Engineer: How does a binder grip a patch made largely of alanine, glycine and proline, with a few bigger hydrophobic residues and few polar side chains to pair with? That is the problem on this NlpC/P60 domain-containing protein.

The target is: MARPDSGANLAMAAAGFIGCPFRLQGRDPAHGLDCVGLVAVSLAAAGISPKSPSGYGLRNLFVGQWLHFAAASGLAPSPGPIRTGDVVLMALGHGQHHLVIAESGSSVIHAHAGLGKVVRQPLDPQWRVVAKWHAAPQKGD

The starting nanobody is: QLQLVESGGGLVQAGGSMRLSCAASRNFNDDLIGWHRQAPGKQRELVAKISSDGLIYADSVKGRFTISRDNTKNTVYLQMNSLKVEDTAVYYCAAYDSDEFMMYWGQGTQVTVSS

Folding the sequences together gives this model.
């Protein structure tokens, strides 16, 4: 029995949120998302993690604390080059970090504070990968 | 499960107009809903979206396309005017169901703009 690719499902879910407003600490796509919020709602929408993206564990989660959350979200470390459905923690310089969802090895979806919304853009070559994760394959019964 | 059914696509000459409809299987008030499109060889891109904060349009369609909804019919519309060959694509309705935390996509409707 073939199973859907969880990475492709995550990337497709994230694409559906393109255009959603940006809101710092936003966890509700109707009212706004930040980078953590986008990852959280996309994981839920793809069926990968718990169904409460605005729950206690996500409410006060800043991007710098993502490492503690990633394993609880049904993600595993993703070695090798960036691929569709990776959740990627990027260093932007000046101590700033950002979470993005890879649509491909060269294209990402993320909540862009400057543009005020979720966007797709080419992977910025100045951003450095700190860590990345991929949804573990779902186990069949 | 929320089901989305697009209709209204077809062949139209450049400069013409067309109206797409997306009928939802149930009420989707407070849900995020909109239109995306995918031209051959390109990635799926946002066209227009309704959110609680207002209407959002891609730069390439501003002034030509209008998104609207009729909550009594659980339907969202995309009015497309001044159509260009570049608007040729499969148009997909997408909706976020905030009760289930799920994103749903329709099967798409083809729009072909001939010169």

Analyst: Every structure and binding call here comes from prediction, not measurement. Numbering runs sequentially along each chain, with no antibody scheme, and all mutations are in the binder.

Engineer: Should phenylalanine 101 to lysine with methionine 102 to arginine, both in CDR3, bind worse than the start?

Analyst: No, it is predicted to bind better, and becomes the running best. Phe101 lies against target Pro53 and shares a backbone hydrogen bond with target Ala45, which Met102 also touches. Both new residues only graze Ala45, so the contacts don't explain the gain, and neither mutation can take sole credit.

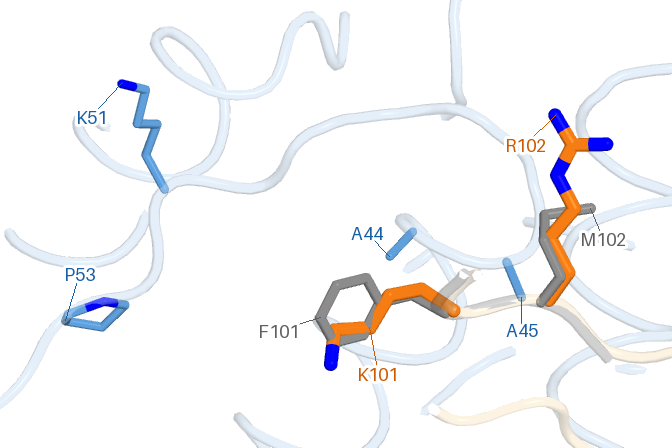
Phenylalanine 101 to lysine and methionine 102 to arginine, old side chains gray and new orange, with target Ala45 and Pro53 in blue. Only one of the repeated predictions is pictured each time, with dashes for its possible hydrogen bonds; only those that persist from model to model count as bonds in the text.

Engineer: Would tyrosine 96 to alanine hold the target more firmly?

Analyst: No, far less firmly, by prediction. In CDR3, Tyr96 rests against target Phe17 and Pro29, and the mutant has no reliable placement. A methyl group probably cannot cover that hydrophobic surface.

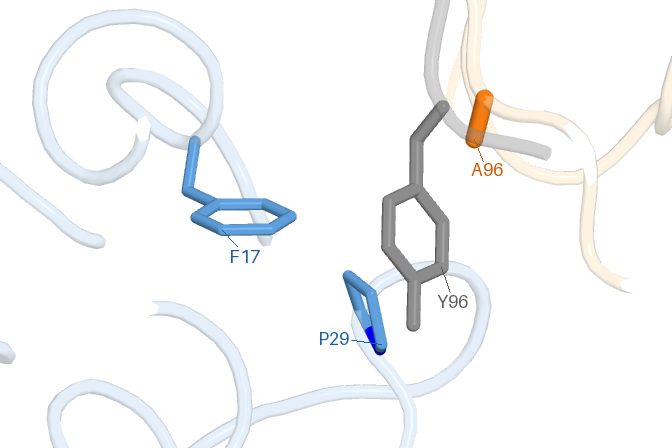
Tyrosine 96 to alanine, overlaid on the earlier pose, with target Phe17 and Pro29.

Engineer: How does tyrosine 96 to isoleucine with arginine 102 to isoleucine alter recognition?

Analyst: Predicted recognition worsens greatly, leaving no convincing complex. Arg102 only brushes target Ala45, while Tyr96 covers target Phe17 and Pro29. Losing the ring is a plausible cause, though either mutation could contribute.

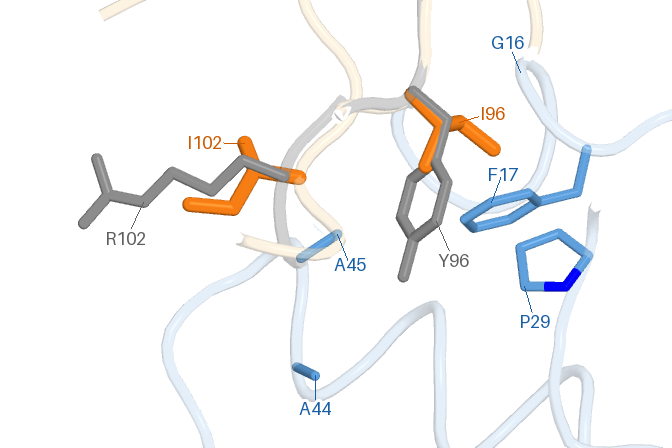
Tyrosine 96 and arginine 102 to isoleucine, overlaid on the earlier pose, with target Phe17, Pro29 and Ala45.

Engineer: Is weaker binding predicted for aspartate 53 to tryptophan, in CDR2?

Analyst: No, comparable binding is expected. Aspartate skims target Pro21, Ala30 and His31, whereas tryptophan packs against Pro21 and His31 and hydrogen-bonds to Ala30's backbone. Binder Asp31 also reaches Ala30, and Lys101 and Arg102 bond to target Ala45, but binder Ile56 leaves target Gly19. The added contact brings no net advantage, so Asp53 stays.

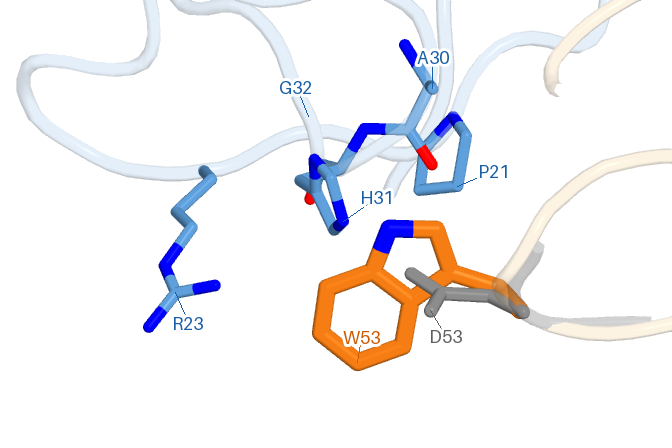
Aspartate 53 to tryptophan, with target Pro21, Ala30 and His31.

Engineer: Does combining lysine 49 to valine, tyrosine 96 to tryptophan and lysine 101 to valine lose affinity?

Analyst: Yes, much predicted affinity is lost, and no dependable pose remains. The mutant removes Lys49's hydrogen bonds to the target backbone at Gly16 and Ile18, enlarges the ring beside target Phe17, and alters a faint contact with target Ala45. These effects cannot be separated.

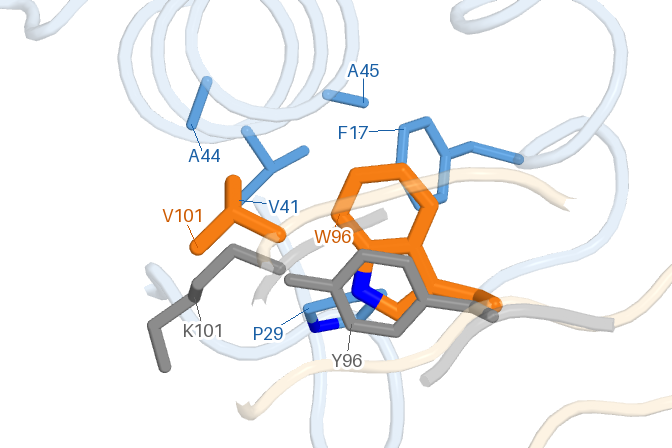
Tyrosine 96 to tryptophan and lysine 101 to valine, overlaid on the earlier pose, with target Phe17, Pro29 and Ala45.

Engineer: Up, down or flat: how does serine 98 to arginine affect binding?

Analyst: Flat, as modelled. Ser98 in CDR3 has no steady partner, while arginine forms a salt bridge with target Asp28. The cost of stripping water from both charges may cancel their attraction. Ser98 stays.

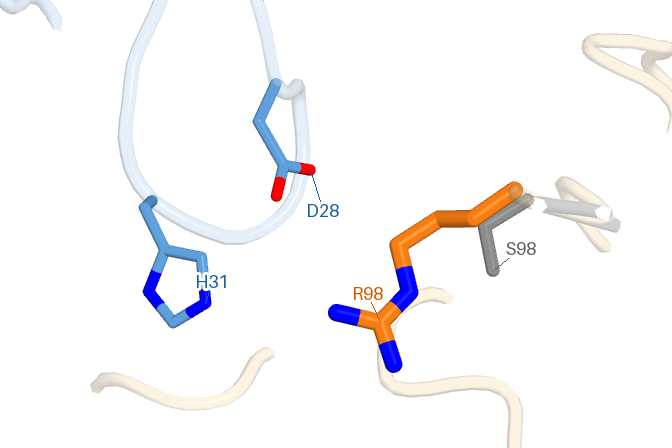
Serine 98 to arginine, with target Asp28 and His31.

Engineer: Should lysine 49 to serine bind worse than the running best?

Analyst: Yes, it is expected to bind far worse, with no settled pose. From CDR2, Lys49 lies over target Gly19 and bonds to the backbone of Gly16 and Ile18. Serine can donate a hydrogen bond too, but is probably too short to reach those carbonyls.

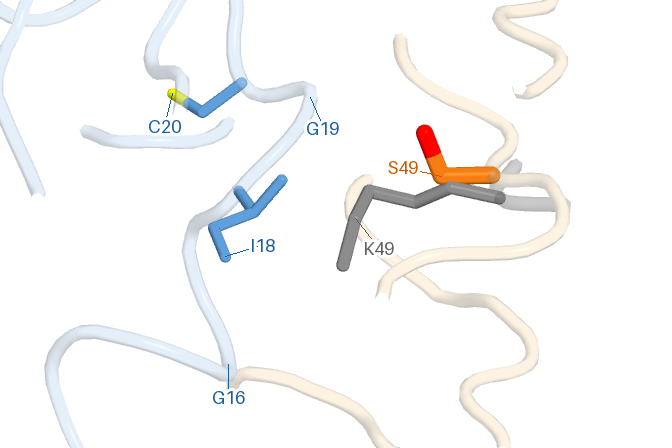
Lysine 49 to serine, with target Gly16, Ile18 and Gly19.

Engineer: Would leucine 32 to aspartate, lysine 101 to asparagine and arginine 102 to tyrosine together give a firmer hold?

Analyst: No, the computed hold is far weaker, and the binder cannot be placed reliably. Leu32 in CDR1 contacts target Cys20 and Pro29, while the other two skim target Ala45. A charge against that nonpolar patch may be costly, but it is not tested alone.

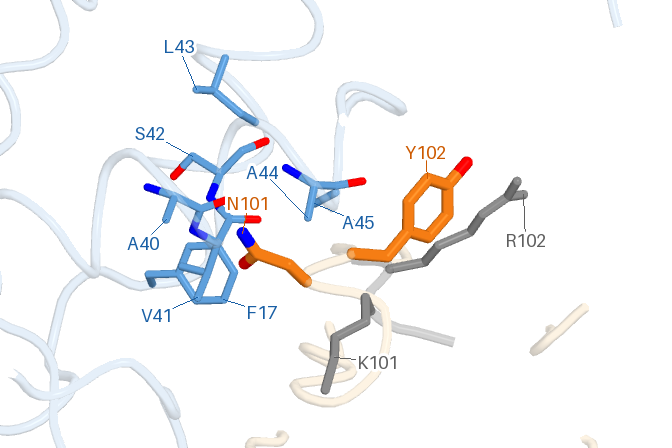
Lysine 101 to asparagine and arginine 102 to tyrosine, overlaid on the earlier pose, with target Ala44 and Ala45.

Engineer: What does leucine 32 to valine do to recognition?

Analyst: Predicted recognition is essentially unchanged. Contact shifts from target Cys20 and Pro29 to Pro29 and Ala30, suggesting that a smaller hydrophobic residue finds equivalent packing. Leu32 is retained.

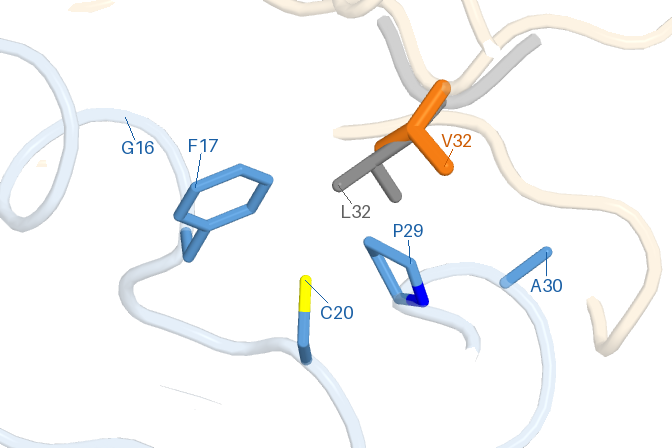
Leucine 32 to valine, with target Cys20, Pro29 and Ala30.

Engineer: Would one expect poorer binding from leucine 32 to threonine, tyrosine 96 to proline and arginine 102 to lysine?

Analyst: Yes, far poorer binding is expected, with no credible complex. Leu32 and Tyr96 both lean on target Pro29, and Arg102 grazes target Ala45. Proline removes the aromatic ring and constrains the backbone, which could suffice, though the blame may be shared.

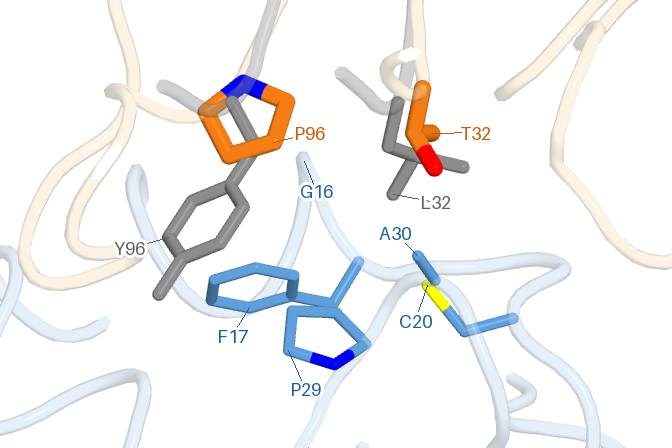
Leucine 32 to threonine and tyrosine 96 to proline, overlaid on the earlier pose, with target Phe17, Cys20 and Pro29.

Engineer: Does serine 52 to glycine, in CDR2, cost affinity?

Analyst: No, it gains predicted affinity and becomes the running best. Serine hydrogen-bonds to the backbone of target Ala30, and glycine does so through its own backbone. Its greater conformational freedom may let the loop sit more comfortably.

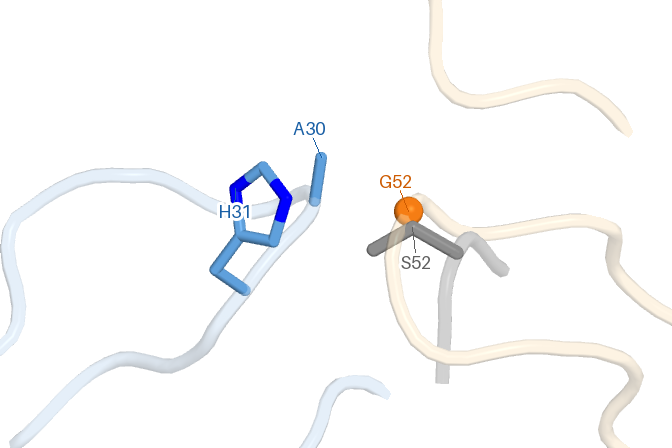
Serine 52 to glycine, with target Ala30 and His31.

Engineer: Is binding up, down or flat for leucine 32 to asparagine?

Analyst: Flat, by prediction. Leucine now sits against target Phe17 and Cys20, which asparagine only brushes. Binder Trp105 gains contact with target Ala15, while binder His36 leaves target Gly16 and Gly52 loses its bond. Hydrophobic packing at position 32 seems dispensable, but the running best is unchanged.

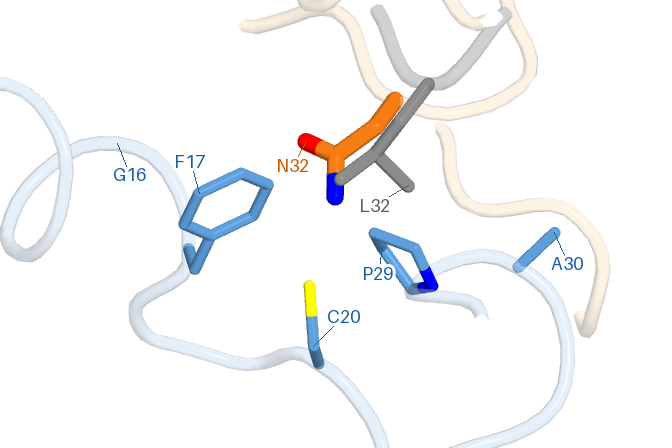
Leucine 32 to asparagine, with target Gly16, Phe17 and Cys20.

Engineer: Should serine 51 to isoleucine bind worse than the running best?

Analyst: No, it is predicted to bind better, and is carried forward. Serine hardly reaches target Ala30, whereas isoleucine nestles against Cys20, Pro21 and Ala30, probably burying more of that nonpolar surface. Elsewhere, binder Gln43 bonds to target Glu103 and binder Trp105 meets target Ala15, while the His36 contact and Gly52 bond disappear.

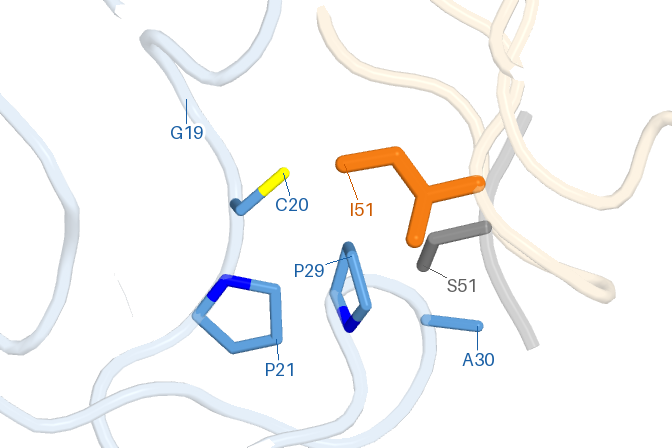
Serine 51 to isoleucine, with target Cys20, Pro21 and Ala30.

Engineer: Would lysine 49 to methionine, isoleucine 56 to leucine and arginine 102 to tyrosine tighten the grip?

Analyst: No, the modelled grip is far weaker, with no trustworthy pose. Methionine approaches lysine's length but cannot donate its hydrogen bonds to target Gly16 and Ile18. That fits the serine result, although disturbing Ile56 against target Gly19, or Arg102 against target Ala45 and Gly47, may also matter.

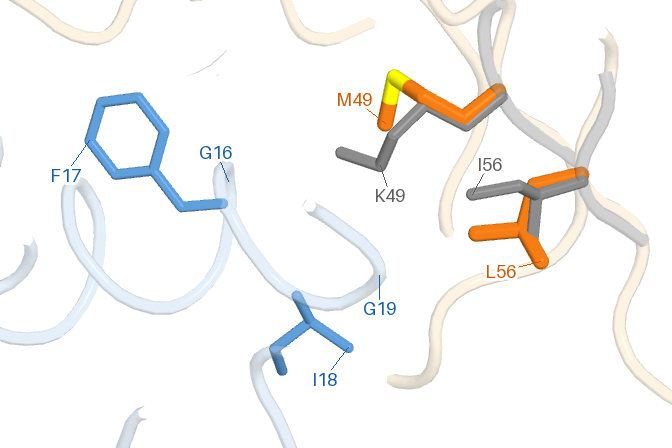
Isoleucine 56 to leucine and lysine 49 to methionine, overlaid on the earlier pose, with target Gly16, Ile18 and Gly19.

Engineer: How does methionine 103 to asparagine change recognition?

Analyst: Computed recognition worsens sharply, and the binder's placement becomes uncertain. Met103 in CDR3 lies along target Ala13, Gly16 and Phe17, while its backbone bonds to that of target Ala45. A short polar amide presumably suits this helix face poorly.

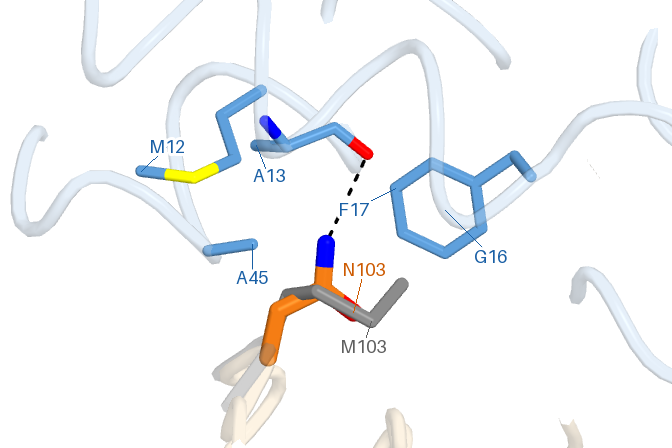
Methionine 103 to asparagine, with target Ala13, Gly16, Phe17 and Ala45.

Engineer: Is weaker binding expected from aspartate 30 to serine, leucine 32 to asparagine and isoleucine 51 to leucine?

Analyst: No, better binding is predicted, and all three join the running best. Position 30 has no steady contact either way. Asn32 trades packing against target Phe17 and Cys20 for a hydrogen bond to target Gly16's backbone. Leu51 keeps only target Cys20, and binder Gln43 and Trp105 lose target Glu103 and Gly16, respectively. The new bond may help, but asparagine alone is neutral in the earlier background, so the credit belongs to the combination.

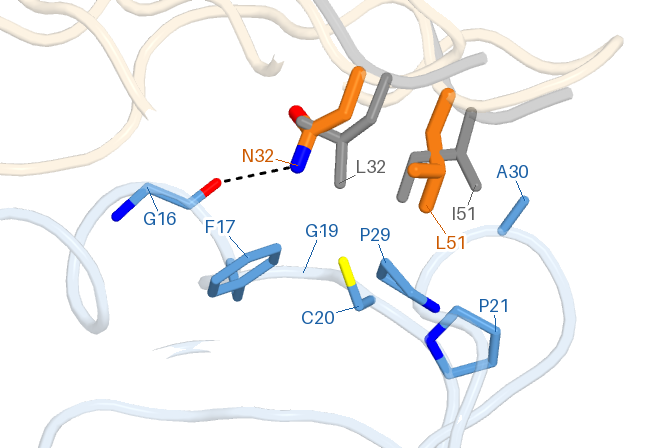
Isoleucine 51 to leucine and leucine 32 to asparagine, with target Gly16, Phe17 and Cys20.

Engineer: Does arginine 102 to leucine lose affinity?

Analyst: Yes, predicted affinity falls steeply, leaving no assured pose. Here Arg102 lies against target Ala45 and Gly47 and hydrogen-bonds to Ala45's backbone, which leucine's side chain cannot do. The start docks with methionine there, so length and flexibility may matter as well.

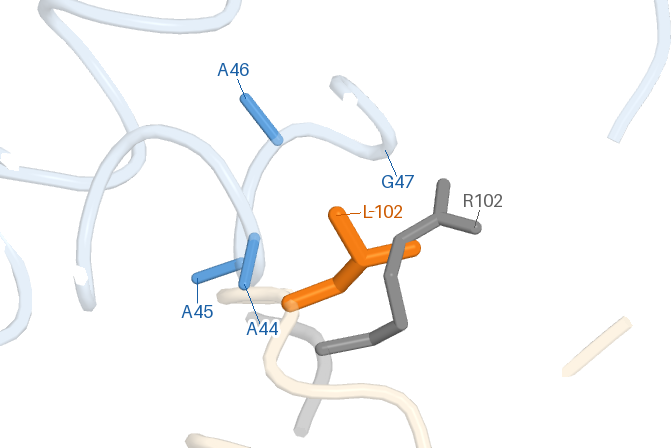
Arginine 102 to leucine, overlaid on the earlier pose, with target Ala45 and Gly47.

Engineer: Which design ranks best overall?

Analyst: The one carrying Ser30, Asn32, Leu51, Gly52, Lys101 and Arg102. It is predicted to bind far better than the start, with a confidently modelled interface.

Its sequence is: QLQLVESGGGLVQAGGSMRLSCAASRNFNSDNIGWHRQAPGKQRELVAKILGDGLIYADSVKGRFTISRDNTKNTVYLQMNSLKVEDTAVYYCAAYDSDEKRMYWGQGTQVTVSS

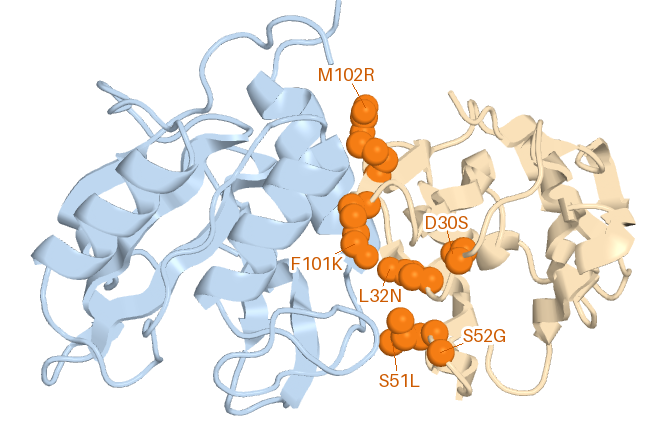
The whole complex, target pale blue and binder pale orange, with side chains that differ from the start as orange spheres.

Engineer: What does this target want from a binder?

Analyst: The predictions favor hydrogen bonds to its backbone and close cover of its nonpolar surface. On the binder, that means long donors at Lys49, for target Gly16 and Ile18, and at Arg102, for target Ala45. It also means the Tyr96 ring against target Phe17 and Pro29, and flexible, hydrophobic Met103 along the helix. Framework residues Gln43, Arg44, Leu46 and Trp105 add contacts, though no mutant tests them.

The predictions also favor an aliphatic residue at binder position 51, beside target Cys20, and glycine at 52, while 32 accepts leucine, valine or asparagine. Extra bulk at 53 or a salt bridge from 98 earns no clear computed gain. The changes to avoid are a short side chain at 49, loss of the ring at 96, leucine at 102 and a small polar residue at 103.